Biochemist: A phenylalanine on a strand of the target lies against both a helix and a strand of this minibinder. The target is an immunoglobulin domain-containing protein from Porphyromonadaceae, and we may be seeing just one domain of it.

The target sequence is: MKKVMMLFMVSVFFFAGDVCDGVAQSNEDGIPQIISNTGGEIIARPGSTVQWSYFLLNLENWDIAMLYFQRSGQAPKFIIALGNNGFIYRPTPGDYRFVISCNYSKTNIYITLSDIQTSDEGVYYLVVKKGTTDYFSYGDRLIVKYD

The starting binder is: MSLEFSDDVLDAIADAAFDEDMVEVSRILKENGAILKEVEALEPPDDVDQAYRFRLESDEDGDVDYYELTIYPDRRRRRRRRRFRIRWRRVRRR

How do they meet?

Structural biologist: That phenylalanine is the target's F87. The binder's first strand pairs with the target's backbone at I88 and R90, while its second helix covers F87 and Y89 and reaches D63, I64 and N85. The structures and the effects of every edit are computed predictions, judged at the interface rather than measured.

Biochemist: The starting binder is the incumbent, our best so far. Its strand residue A41 makes a backbone hydrogen bond with the target's R90 and rests against P91. What does A41Q do?

Structural biologist: Predicted binding is much weaker, and the variant has no reliable placement on the target. Glutamine can make the same backbone bond, so the likely trouble is a long side chain where a methyl group fits beside P91.

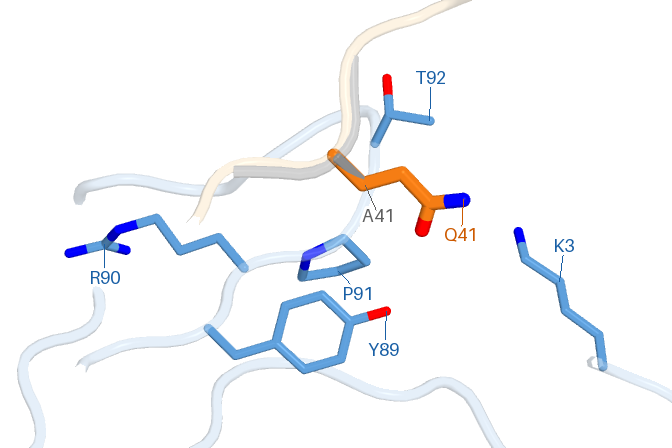
A41Q is overlaid on the earlier pose near target Y89, R90, P91 and T92, with the old side chain gray, the new one orange and target residues blue. These views use one predicted model apiece and draw its polar contacts as dashes; a bond that most other predictions lack is treated as absent in the text.

Biochemist: Next door, the binder's E40 hydrogen-bonds to the target's Y96. How does E40H fare?

Structural biologist: It is strongly disfavored by the calculation, with no dependable model of the complex. Glutamate is a good acceptor for a tyrosine hydroxyl. Histidine can accept hydrogen bonds too, but its ring may lack the necessary reach or angle.

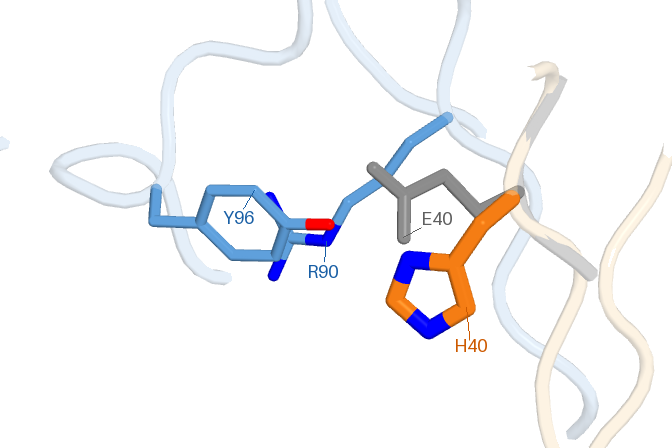
E40H is overlaid on the earlier pose beside target R90 and Y96.

Biochemist: V39, in the same binder strand, pairs its backbone with the target's I88 and R90 and lays its side chain against Y89. What about V39Q?

Structural biologist: That design is predicted to bind far worse, and its position is uncertain. Valine's compact, branched shape suits a strand and offers a nonpolar surface to the tyrosine. Longer, polar glutamine probably serves neither role as well.

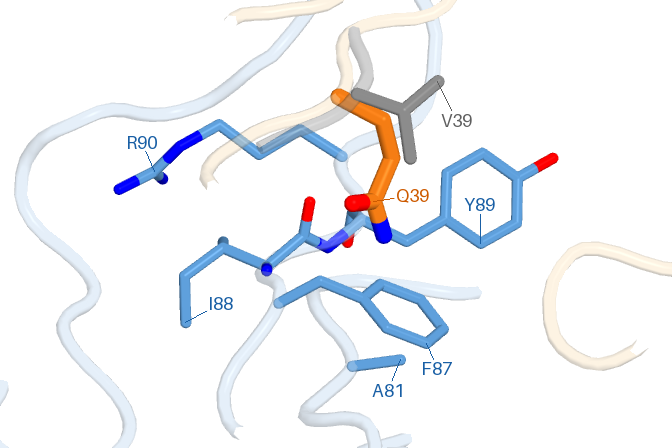
V39Q is overlaid on the earlier pose among target F87, I88, Y89 and R90.

Biochemist: On the binder's second helix, V23 contacts the target's D63 and I64. What happens with V23L?

Structural biologist: Predicted binding becomes much weaker, and no clear docking emerges. Leucine is still hydrophobic, so I suspect shape: it extends farther than valine and may hold the helix away from the target.

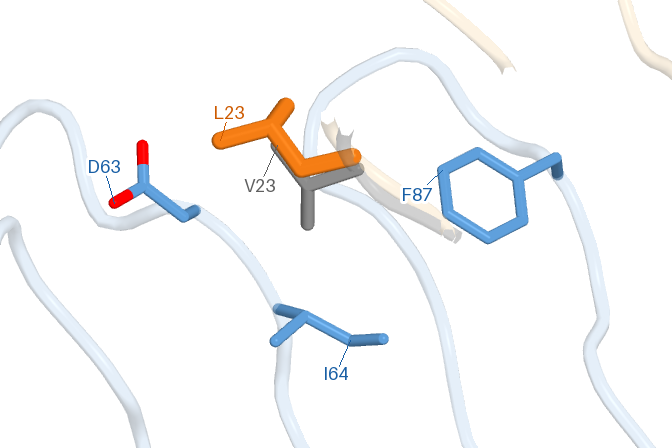
V23L is overlaid on the earlier pose near target D63, I64 and F87.

Biochemist: R77 sits in a binder loop without any lasting contact with the target. Does R77M change anything?

Structural biologist: Predicted binding is essentially unchanged, so the incumbent stays. Methionine makes no consistent contact either, which suggests that this particular positive charge matters little to the interface.

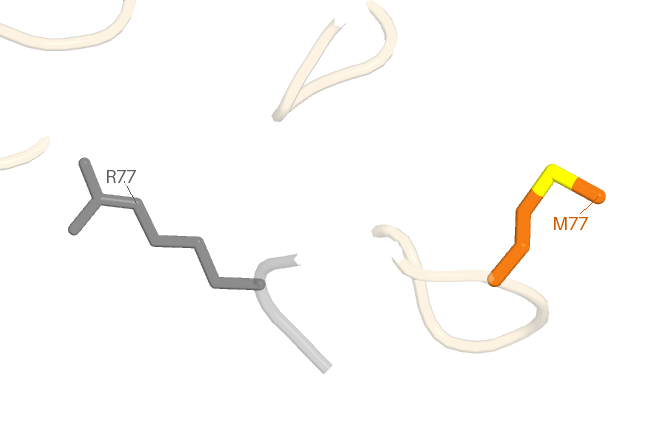
R77M is shown with the old binder overlaid on the new pose and no target residue near enough to draw.

Biochemist: L42, in the loop after the binder's first strand, only grazes the target's T92. What comes of L42K?

Structural biologist: The calculation disfavors it heavily and leaves the binding arrangement unresolved. Such a light contact doesn't explain that. Leucine may help hold the binder's own loop in shape, but that is conjecture.

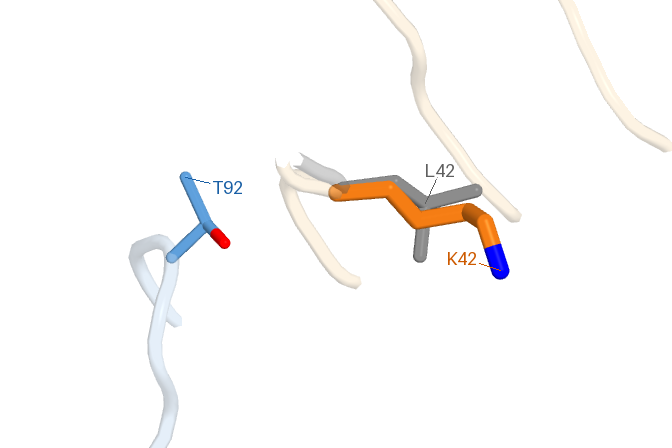
L42K is overlaid on the earlier pose beside target T92.

Biochemist: Back on the helix, where the binder's V23 meets the target's D63 and I64, how does V23K do?

Structural biologist: It is predicted to bind much worse, with no trustworthy placement. A lysine near aspartate could in principle form a salt bridge, but there is no sign of that benefit. Like leucine, it may be too long here.

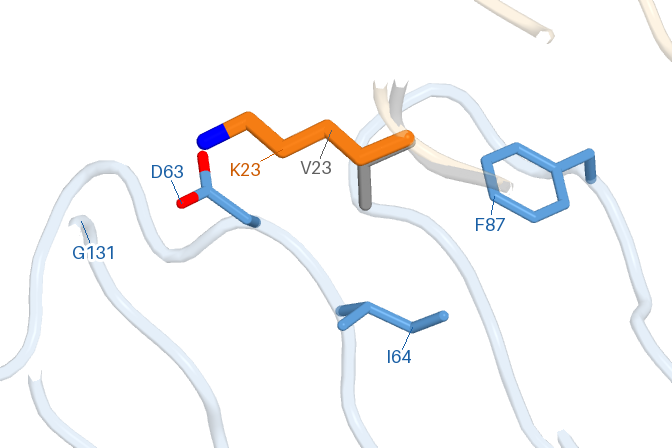
V23K is overlaid on the earlier pose near target D63, I64, F87 and G131.

Biochemist: And L42N, replacing the binder leucine that brushes the target's T92?

Structural biologist: Predicted binding is far weaker, and the complex is poorly defined. Asparagine is short and neutral, so lysine's charge and length cannot be the whole story. Both edits remove a hydrophobic side chain, though the target contacts don't reveal why that matters.

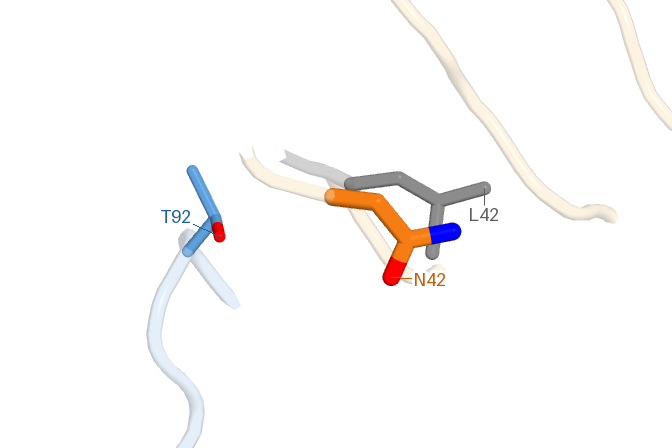
L42N is overlaid on the earlier pose next to target T92.

Biochemist: The binder's helix residue S26 hydrogen-bonds to the target's N85 and touches F87. What does S26D give?

Structural biologist: Predicted binding is stronger, and this design becomes the incumbent. D26 keeps both the bond to N85 and the contact with F87. With the partners unchanged, my inference is that a carboxylate accepts a better hydrogen bond from the asparagine amide than serine's hydroxyl does.

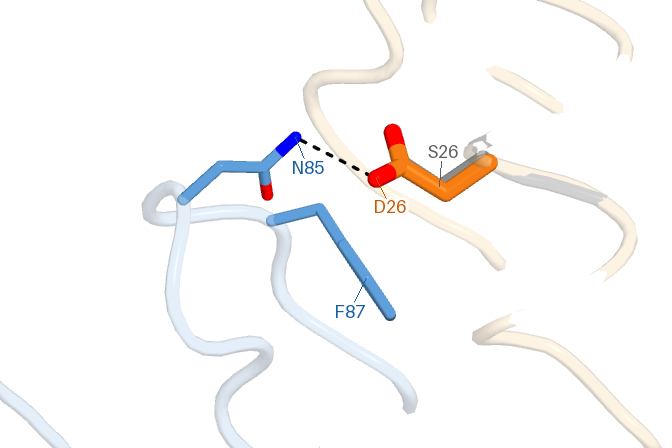
S26D is shown with target N85 and F87.

Biochemist: With D26 carried forward, what about V23Y, at the binder valine facing the target's D63 and I64?

Structural biologist: This design is strongly disfavored by the calculation, which cannot settle where it sits. Aliphatic, charged and aromatic replacements have now fared alike. All are larger than valine, so limited room is the simplest reading.

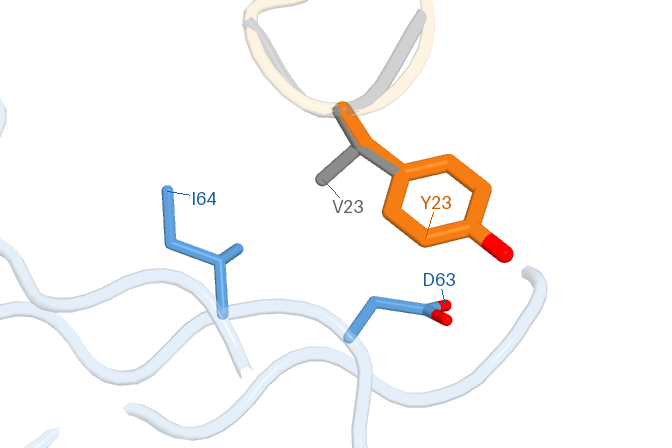
V23Y is overlaid on the earlier pose against target D63 and I64.

Biochemist: Its helix neighbor M22 lies against the target's F87 and Y89. How does M22F turn out?

Structural biologist: It is predicted to bind far worse, without a credible docked structure. Aromatic rings often pack well together, but only with suitable geometry. Flexible methionine can presumably mold itself to these rings in a way that rigid phenylalanine cannot.

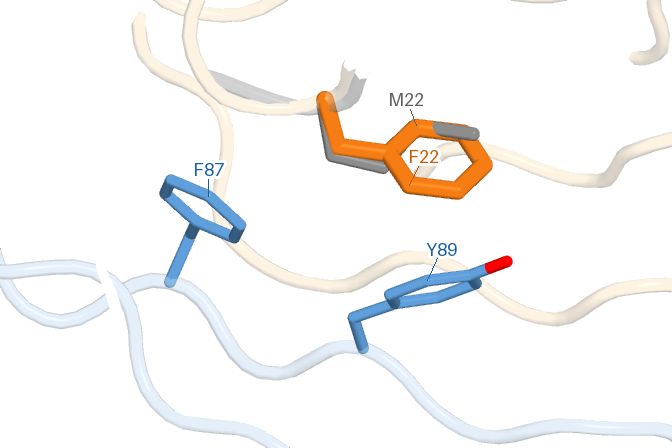
M22F is overlaid on the earlier pose beside target F87 and Y89.

Biochemist: The binder's strand residue E38 leans on the target's I88 and forms a salt bridge with R90. What is the effect of E38A?

Structural biologist: Much weaker predicted binding, and an uncertain orientation. Alanine has no charge to pair with R90 and little side chain to offer I88. Either loss could be responsible, and this edit doesn't separate them.

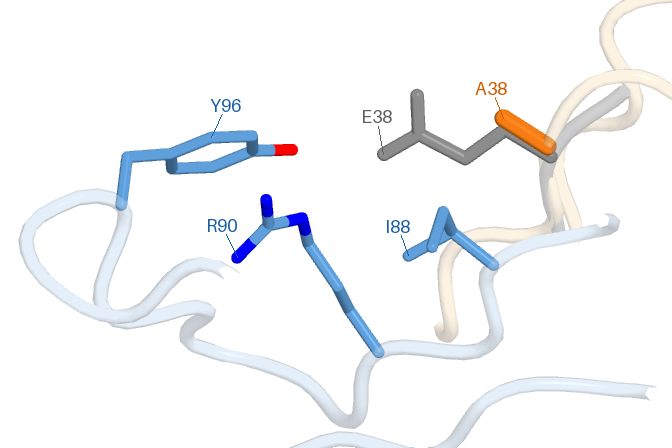
E38A is overlaid on the earlier pose near target I88, R90 and Y96.

Biochemist: V25 belongs to the binder's second helix and has no persistent contact with the target. What does V25A do?

Structural biologist: The design is predicted to bind much better and takes over as the incumbent. A25 makes no regular target contact either. Elsewhere, the binder's A41 gains a packing contact with the target's T92 and loses a backbone hydrogen bond it had with that residue in the previous incumbent. That exchange hardly explains so large a gain. Alanine suits helices better than valine, so it may steady the helix or let it settle against the rest of the binder.

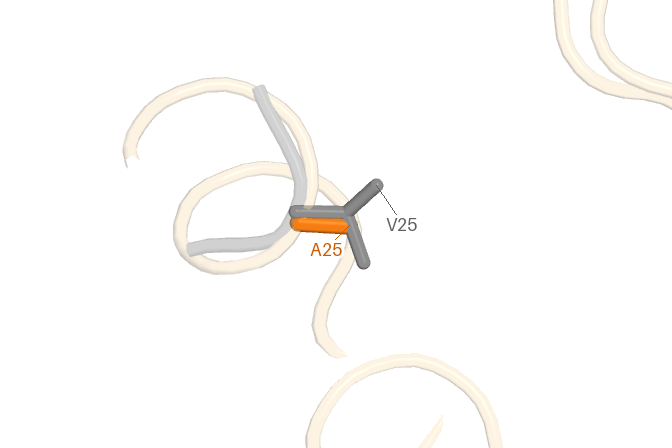
V25A is shown with no target residue close enough to draw.

Biochemist: The incumbent now carries A25 and D26. Its strand residue K37 makes a backbone hydrogen bond with the target's I88. What about K37P?

Structural biologist: The calculation disfavors it by a wide margin and finds no convincing placement. Proline has no backbone amide hydrogen to donate, and its ring restricts the chain's shape. It probably disrupts the pairing between the strands.

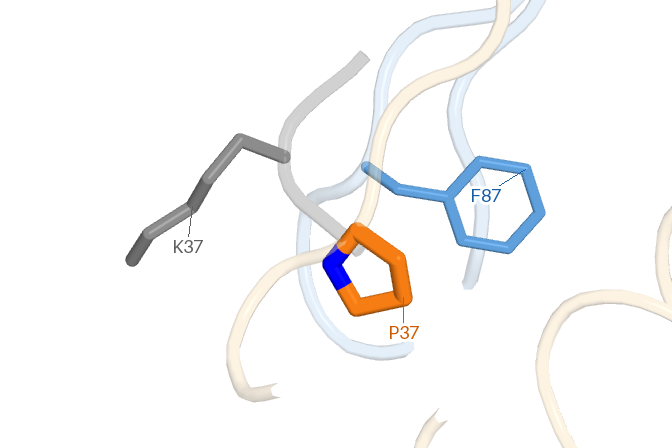
K37P is overlaid on the earlier pose near target F87.

Biochemist: E20, in a binder loop just before the second helix, makes only marginal contact with the target's Y89. How does E20S compare?

Structural biologist: Predicted binding is far weaker, with the docking left in doubt. The contacts don't account for it. Glutamate might support the binder's local structure or contribute through longer-range electrostatics.

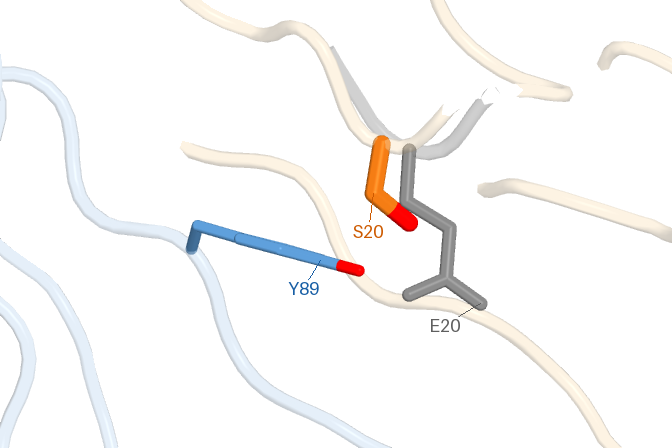
E20S is overlaid on the earlier pose beside target Y89.

Biochemist: Take the binder's V39 again, paired with the target's I88 and R90 and nestled against Y89. What happens with V39F?

Structural biologist: It is predicted to bind much worse, and no reliable complex appears. Phenylalanine is hydrophobic and comfortable in strands, yet it fares like glutamine. Both are bigger than valine, suggesting that the paired backbones leave space only for a compact side chain.

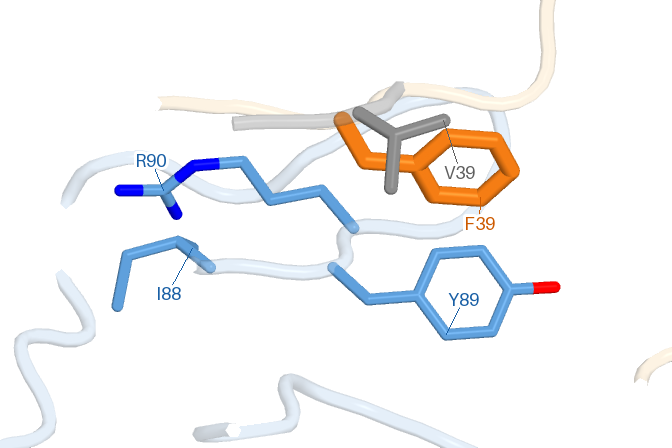
V39F is overlaid on the earlier pose among target I88, Y89 and R90.

Biochemist: The binder's D26 hydrogen-bonds to the target's N85 and sits against F87. What does D26G bring?

Structural biologist: Predicted binding is much weaker, and the binder's position is unclear. Glycine has no side chain for either contact, and its flexibility may also loosen the helix.

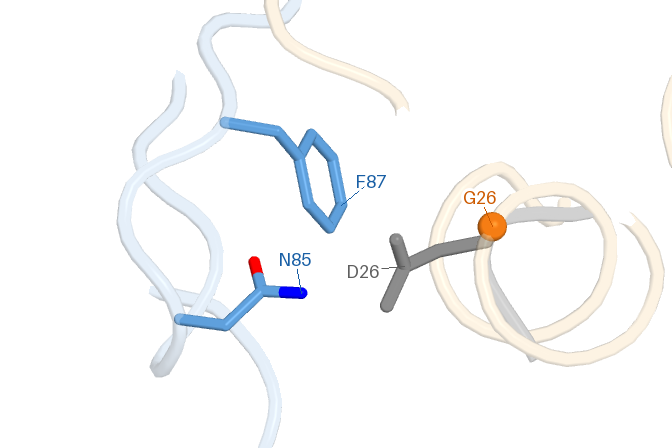
D26G is overlaid on the earlier pose near target N85 and F87.

Biochemist: And D26L, replacing that same binder aspartate beside the target's N85 and F87?

Structural biologist: It is heavily disfavored by the calculation, again without a well-defined complex. Leucine suits helices and could touch F87, but its side chain cannot hydrogen-bond to N85. Serine and aspartate can, while glycine cannot, so that bond looks like the common requirement.

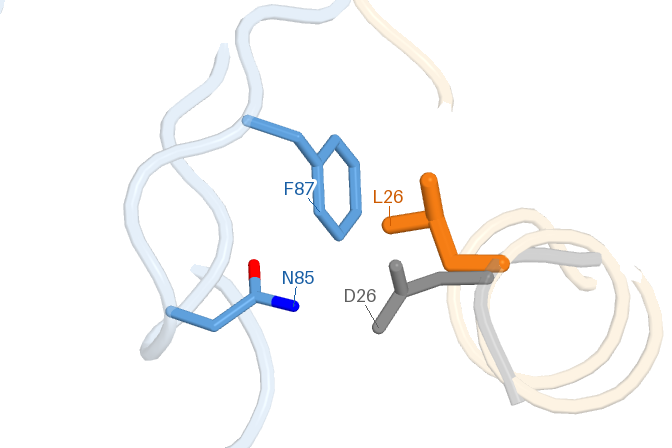
D26L is overlaid on the earlier pose beside target N85 and F87.

Biochemist: Which design comes out best overall?

Structural biologist: The one carrying S26D and V25A. It is predicted to bind far better than the starting binder, and its interface is modelled with confidence.

Its sequence is: MSLEFSDDVLDAIADAAFDEDMVEADRILKENGAILKEVEALEPPDDVDQAYRFRLESDEDGDVDYYELTIYPDRRRRRRRRRFRIRWRRVRRR

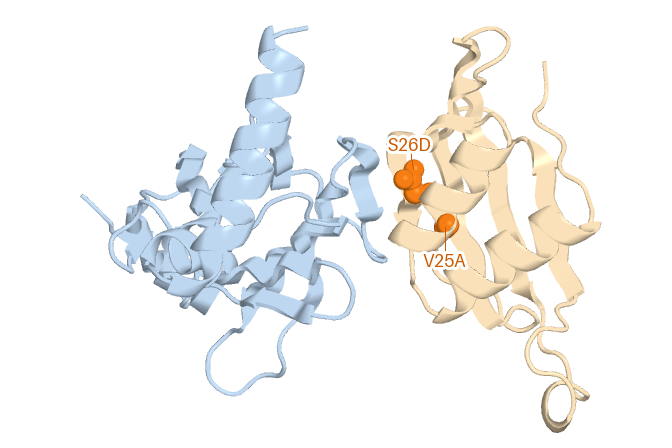
The whole final complex shows the target in pale blue, the binder in pale orange and the side chains that differ from the start as orange spheres.

Biochemist: So what does this target want from a binder?

Structural biologist: The predictions favor a strand that pairs with the target's I88 and R90 through the backbone of binder K37, V39 and A41. Along it, they favor compact valine at 39 against Y89, small alanine at 41 against P91 and T92, and glutamates at 38 and 40 for R90 and Y96. The binder's L36 against F87 and its E43 backbone bond to T92 complete that stretch, though neither position is tested by an edit.

On the binder's helix, they favor flexible methionine at 22 over the target's F87 and Y89, valine at 23 against D63 and I64, and a short hydrogen-bonding side chain at 26 for N85, with aspartate ahead of serine. Alanine at 25 is preferred, probably for an indirect reason.

They argue against extra bulk at binder positions 22, 23, 39 and 41, proline in the pairing strand, and giving up the polar contacts at 26, 38 and 40. They also favor keeping the binder's E20 and L42, since even these lightly touching residues prove costly to replace in the calculation.